The surface this nanobody covers is a patch of strands and neighboring loops on a lipocalin-like domain-containing protein from Flavobacterium, with exposed phenylalanines among charged and polar side chains. All structures and binding effects here come from a prediction model, not from laboratory tests.

Target sequence: MKKIGLLLFVLLLISCHSNVKKEDVTKLNGYWEIKQVKFSTGKTKDYKVNETIDYFELKDKHGFRQKVMPQFDGKFQTNGIRENIKVIEKNNAVFIEYNTKFGKWKEEIITIDDSTLVLKNKEKIEYTYKKFKPFSFK

Starting nanobody: QVQLQESGGGLVEAGGSLRLSCLGSGLVSIISRRGWFRQAPGKEREFVASIYLRSGYTNYADSVKGRFTISRDNAKNTVYLQMSSLKPEDTAVYYCAGSRLLSGVVWGQGTQVTVSS

Computed backbone of the complex, before any changes:
Amino acid sequence: MKKIGLLLFVLLLISCHSNVKKEDVTKLNGYWEIKQVKFSTGKTKDYKVNETIDYFELKDKHGFRQKVMPQFDGKFQTNGIRENIKVIEKNNAVFIEYNTKFGKWKEEIITIDDSTLVLKNKEKIEYTYKKFKPFSFK
Amino acid sequence: QVQLQESGGGLVEAGGSLRLSCLGSGLVSIISRRGWFRQAPGKEREFVASIYLRSGYTNYADSVKGRFTISRDNAKNTVYLQMSSLKPEDTAVYYCAGSRLLSGVVWGQGTQVTVSS
């Protein structure tokens, strides 16, 4: 009884990490702060003090990514540079494809929910982000 | 824990200048940005200026642009507000602030600036 219940719970956790669905991609919209990079060797680098975050805007699987600096007044400072993105599905996986003047690349969406985003590049480096919610001090 | 202590406030005539200082102590290494806010009697606290400590990026309220300059000395854990062309409407208690990107704000106790005509 208890062992069967634990096994079902573990299977549910694995299932929650198995596929990114089409409707989940809309959760990409908004502000994300990098928290950790995991290299293919298993080594990690933690990001504890950040000055910039990533902003994603996505409409009908097209949009952009932009680095922004949150301000105390709730506004965001940016240099105006936008990286064009397209969300694509290939072989039952969902990718963000970046198209910029400096190159093209893609990242697989490994995890996306209301608080967490995990992206993986072609070199198997995983980037873990947490959702940033804008606020004002007024 | 982080503690912030303001100094440099006082009484000054309109058109004059003051330099405020904000000394940080304690676990200041986790603070990514510092700034100044002010509160006049009967008014809400308002943003004045901020600086990101690593990059040096600054931001100013429209009401102080061109008159106030924020700067930092990371070796002294100190942030400054150079105020010039002061006006009576700049009269307020000035608070130093510091924060991490995703966390709340640490406040100093405030320093009074009074600008007389």

Numbering runs sequentially along each chain, not by an antibody scheme. Each design is built on the best one so far, which I call the baseline.

Carrying arginine in place of Tyr52, the first design forms a complex predicted to be far less stable than the starting one. This CDR2 tyrosine lies against the target's Glu51 and Met69 and hydrogen-bonds to the backbone of Pro70. The arginine variant has no reliable pose, but a flexible, charged chain is probably a poor substitute for that ring.

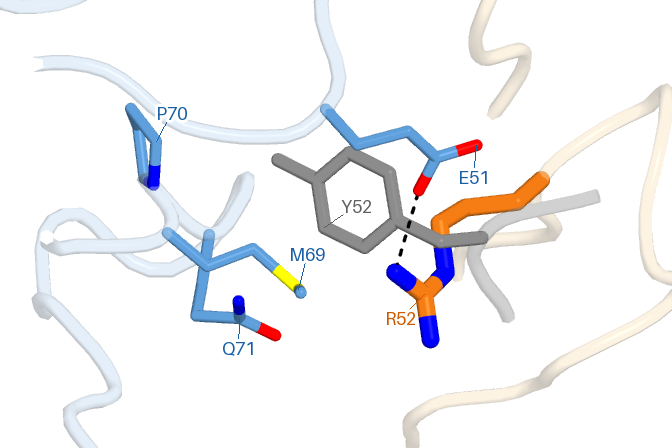
Arginine (orange) in place of Tyr52 (gray), with target Glu51, Met69, Pro70 and Gln71 in blue. Each close-up shows one of several predicted models, with close polar atoms joined by dashes; the text counts only contacts that most of the models share.

The design with arginine in place of Ser32, threonine in place of Ser50 and alanine in place of Thr58 is expected to bind less well. In the baseline, Ser32 grazes target residues 49 to 51, Ser50 touches target Phe72, and Thr58 has no consistent partner. The variant cannot be placed confidently, and no single edit can be blamed.

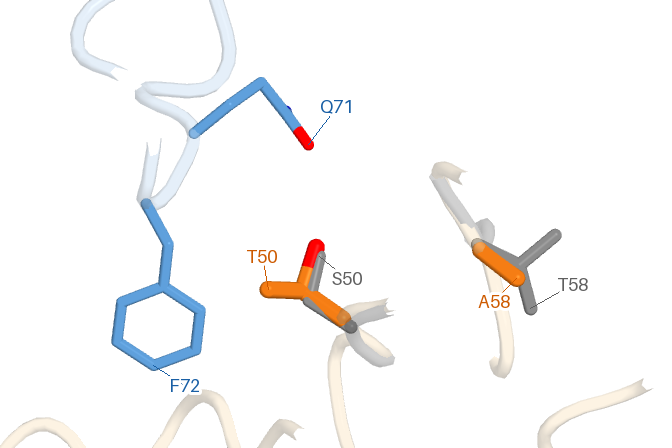
Threonine in place of Ser50 and alanine in place of Thr58, overlaid on the earlier pose beside target Gln71 and Phe72.

Alanine in place of Ser55, within CDR2, is predicted to disfavor binding. The serine hydrogen-bonds to target Glu51 through both backbone and side chain. Losing the hydroxyl is the likely cost, though there is no dependable pose to confirm it.

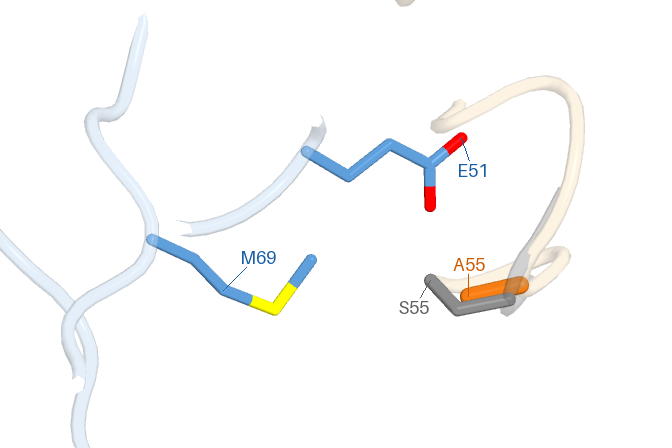
Alanine in place of Ser55, near target Glu51 and Met69.

Introduced next door, lysine in place of Arg54 is a neutral change for modelled binding. Both long, positive residues rest against target Glu51 and make a backbone hydrogen bond to it, so arginine's particular head group seems dispensable. The baseline keeps arginine.

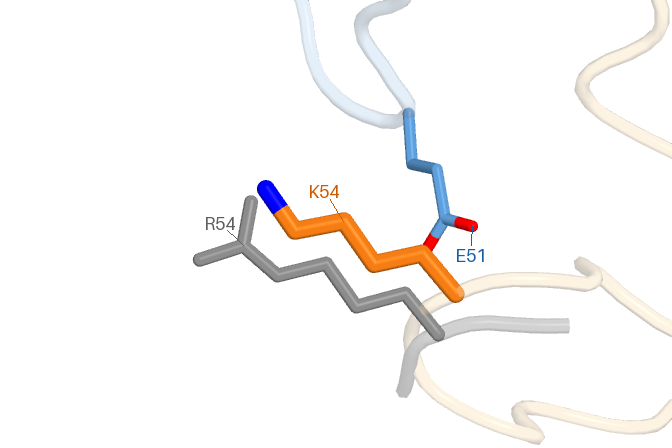
Lysine in place of Arg54, beside target Glu51.

With histidine in place of Ser32, aspartate in place of Asn59 and isoleucine in place of Val105, the computed complex appears far less stable. Beforehand, Ser32 and Asn59 only brush the target, while Val105 in CDR3 meets target Phe137. Aspartate might repel the target's nearby Asp73, but without a trustworthy pose or separate edits the cause stays open.

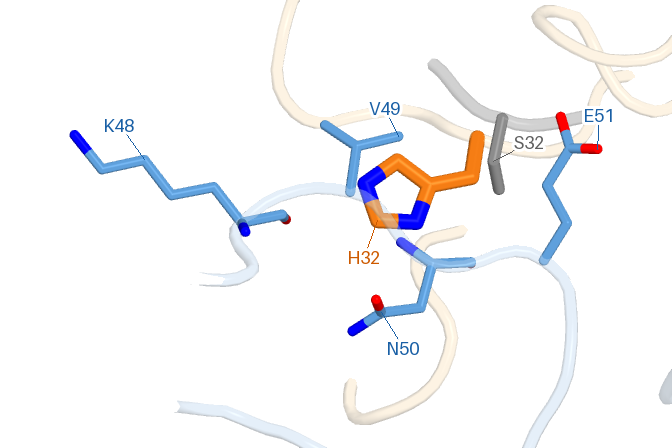
Histidine in place of Ser32, with target Lys48, Val49, Asn50 and Glu51.

Tyrosine in place of Asn59 is expected to leave the nanobody better able to bind. Where the CDR2 asparagine hardly reaches target Gln71 and Asp73, tyrosine lies against both, extends to Gln77 and hydrogen-bonds to Asp73. That fuller engagement plausibly explains the gain, and this design becomes the baseline.

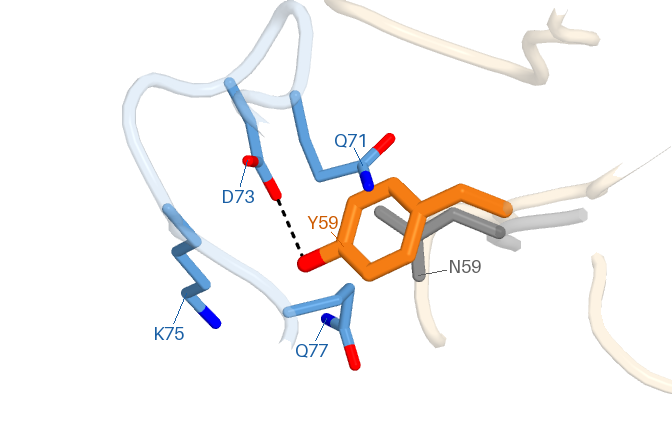
Tyrosine in place of Asn59, with target Gln71, Asp73, Lys75 and Gln77.

At the start of CDR2, alanine in place of Ser50 disfavors binding in the prediction. Either residue touches target Phe72, so the damage may be indirect: although some contacts form elsewhere, the binder's Tyr59 loses its hold on target Asp73 and Gln77.

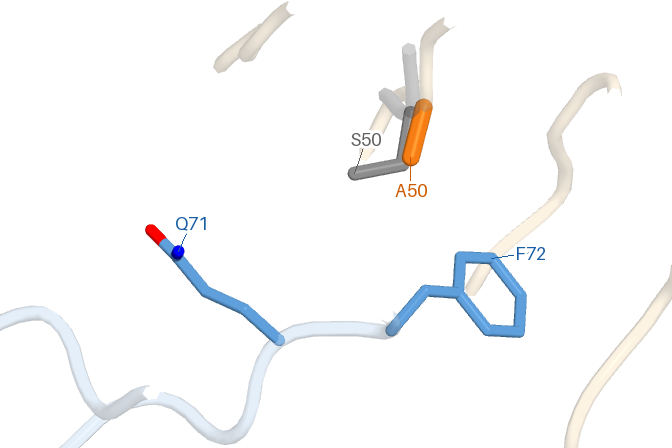
Alanine in place of Ser50, beside target Gln71 and Phe72.

Introduced into CDR2, phenylalanine in place of Tyr57 is predicted to be neutral for binding. Both rings cover target Met69 and Gln77, suggesting that the hydroxyl adds little. Tyrosine stays.

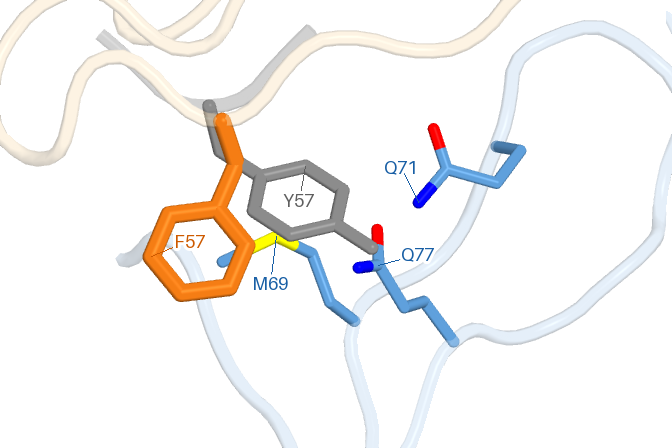
Phenylalanine in place of Tyr57, with target Met69, Gln71 and Gln77.

Carrying aspartate in place of Ser32 in CDR1, the modelled complex appears less stable than the baseline. Aspartate makes firmer contact with target Val49, but the binder's Leu101 loses touch with target Glu51. A negative charge near that glutamate may be unwelcome.

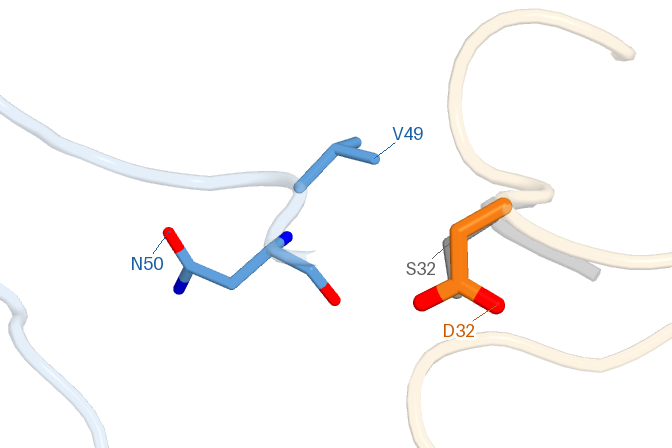
Aspartate in place of Ser32, near target Val49 and Asn50.

The design with arginine in place of Tyr57 is expected to be less able to bind. Arginine keeps the contact with target Met69 but gives up Gln77. Since phenylalanine keeps both, a flat ring seems to be what this spot rewards.

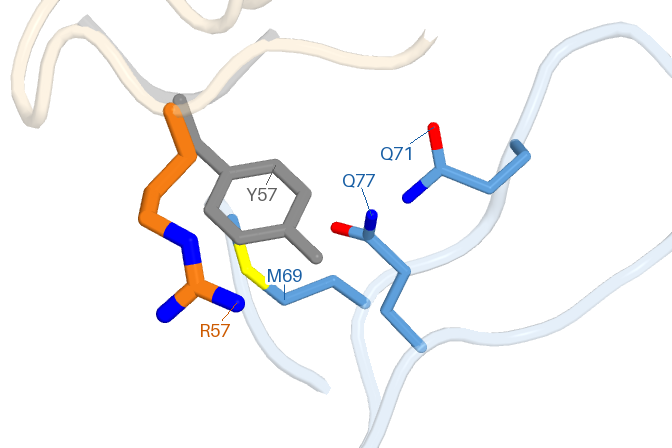
Arginine in place of Tyr57, with target Met69, Gln71 and Gln77.

Together, leucine in place of Ile30, serine in place of Arg33 and glutamate in place of Ser103 strongly favor predicted binding. In CDR1, Leu30 settles against target Lys48, where isoleucine only skimmed Val49. Ser33 gives up arginine's hydrogen bond to the target's Pro70 backbone and most of its contact with Phe72. In CDR3, Glu103 trades a glancing touch on target Phe135 for a salt bridge with Lys35, and the binder's Leu102 gains a backbone hydrogen bond to target Glu33. The charge pair is an attractive explanation, but the credit cannot be divided. All three edits enter the baseline.

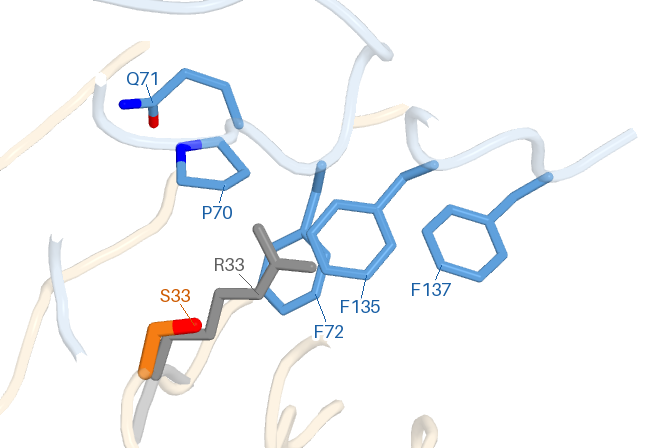
Serine in place of Arg33, with target Pro70, Phe72, Phe135 and Phe137.

Introduced into CDR3, glycine in place of Ser99 is a large setback for computed binding. Contact with target Phe72 nearly vanishes, and hydrogen bonds from binder Ser32 to target Asn50 and from binder Leu102 to target Glu33 disappear. Glycine's flexibility may loosen the loop and unsettle its neighbors.

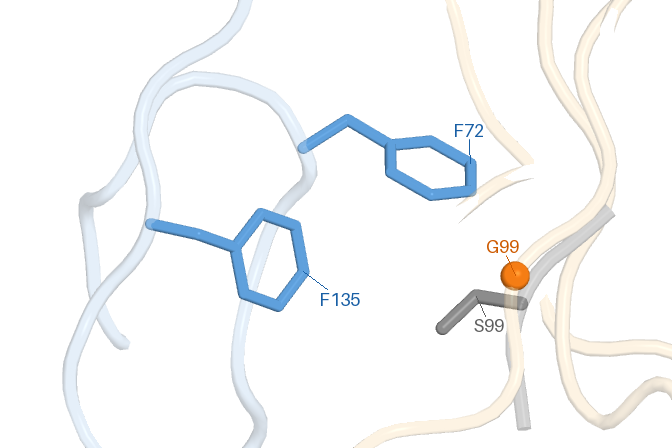
Glycine in place of Ser99, near target Phe72 and Phe135.

With leucine in place of Ser33, the predicted complex appears more stable. Serine scarcely reaches target Phe72, whereas leucine fits against both Phe72 and Phe135, probably filling a hydrophobic gap. The binder's Ala97 and Ser99 also gain contacts with these rings, and its Arg100 hydrogen-bonds to the backbone of target Lys48. Leu33 is carried forward.

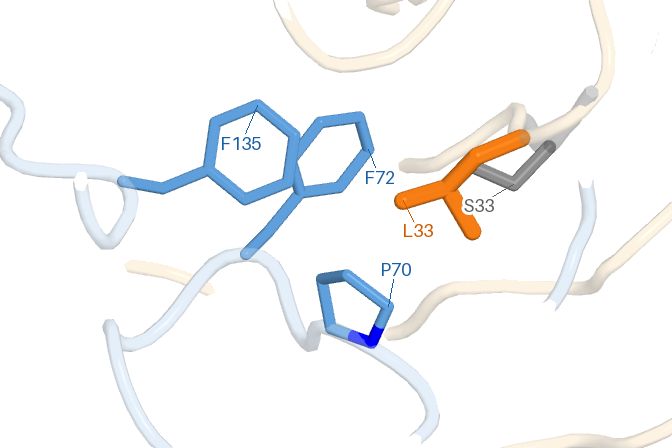
Leucine in place of Ser33, with target Pro70, Phe72 and Phe135.

Tryptophan in place of Ser50 is expected to leave the nanobody far less able to bind. It touches target Gln71 and Asp73 as well as Phe72, but binder Phe47, Tyr57 and Tyr59 lose contact with target Phe72, Gln77 and Gln71, respectively. The bulky ring seems to win its own contacts by crowding out others.

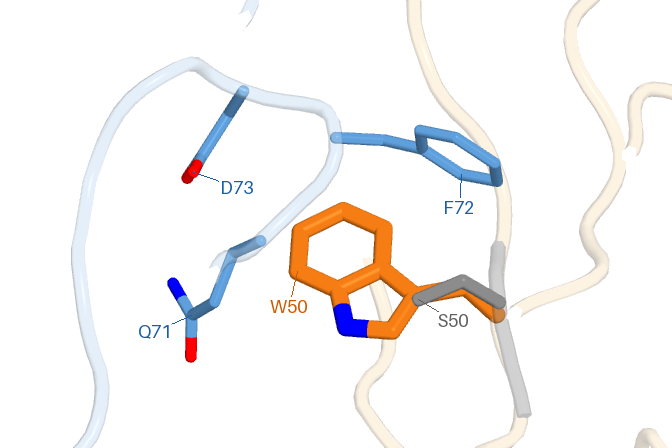
Tryptophan in place of Ser50, beside target Gln71, Phe72 and Asp73.

Asparagine in place of Tyr59, a return to the starting residue, has a neutral influence on modelled binding. The ring's packing is gone, but asparagine now hydrogen-bonds to target Asp73, which it hardly reached originally. That bond may matter more than the ring, and an edit's value evidently depends on its surroundings. The baseline retains tyrosine.

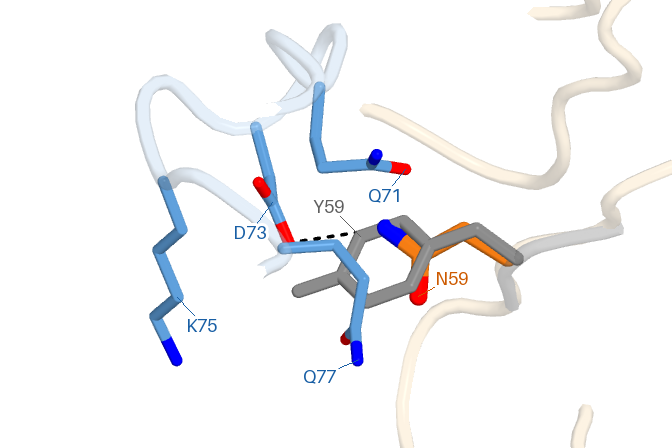
Asparagine in place of Tyr59, with target Gln71, Asp73, Lys75 and Gln77.

Introduced together, phenylalanine in place of Ser50, tryptophan in place of Arg54 and histidine in place of Arg100 are a major setback for predicted binding. In the baseline, Ser50 meets target Phe72, Arg54 lies along target Val49 and Glu51, and Arg100 bonds to the target's Lys48 backbone while sitting near the like-charged Lys35. No convincing pose emerges. Crowding at position 50 would echo the earlier tryptophan there, but any of the three could contribute.

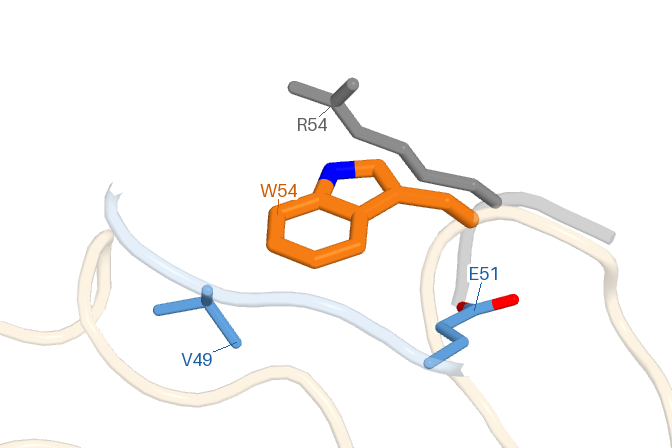
Tryptophan in place of Arg54, near target Val49 and Glu51.

Carrying phenylalanine in place of Ser99, the computed complex appears far less stable. The ring adds target Phe132 to serine's contacts with Phe72 and Phe135, yet binder Ser32, Arg100 and Leu102 all lose hydrogen bonds to the target. Taken with glycine, this suggests that serine supports a loop shape that neither extreme of size preserves.

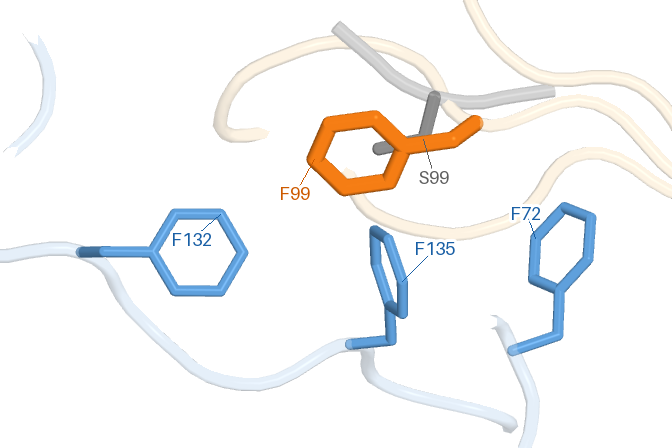
Phenylalanine in place of Ser99, with target Phe72, Phe132 and Phe135.

The best design overall has leucine in place of both Ile30 and Arg33, tyrosine in place of Asn59 and glutamate in place of Ser103. It is predicted to bind far better than the start, with a confidently modelled interface.

Final nanobody: QVQLQESGGGLVEAGGSLRLSCLGSGLVSLISLRGWFRQAPGKEREFVASIYLRSGYTYYADSVKGRFTISRDNAKNTVYLQMSSLKPEDTAVYYCAGSRLLEGVVWGQGTQVTVSS

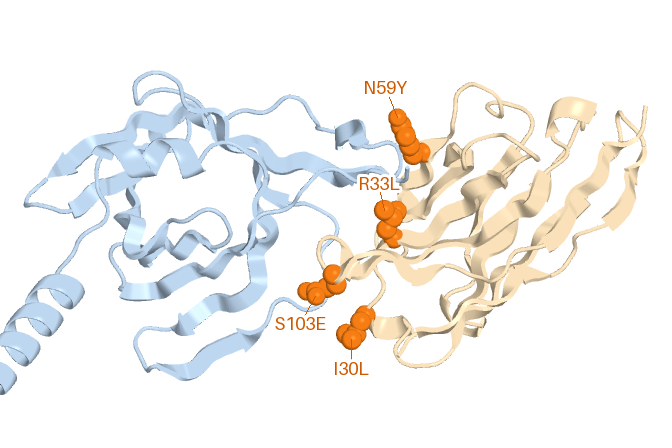
The whole final complex, with the target pale blue, the binder pale orange and side chains that differ from the start as orange spheres.

For this target, the predictions favor hydrophobic cover over its Phe72, Phe132, Phe135 and Phe137. The binder supplies that with Leu33, framework Phe37, Phe47 and Trp107, and CDR3 Leu101, Leu102 and Val105. They also favor a CDR2 that holds target Glu51 through backbone hydrogen bonds and the hydroxyl of binder Ser55, with tyrosine at 52, arginine or lysine at 54, an aromatic ring at 57 and a hydrogen-bond partner for target Asp73 at 59. Binder Leu30 and Glu103, the latter paired with target Lys35, belong to a favored combination, though neither is tested alone.

The predictions argue against arginine at binder positions 52 and 57 and aspartate at 32. Serine is the preferred residue among those tried at 50 and 99: both trimming it and swapping in a large ring weaken predicted binding, even when the ring itself touches more of the target.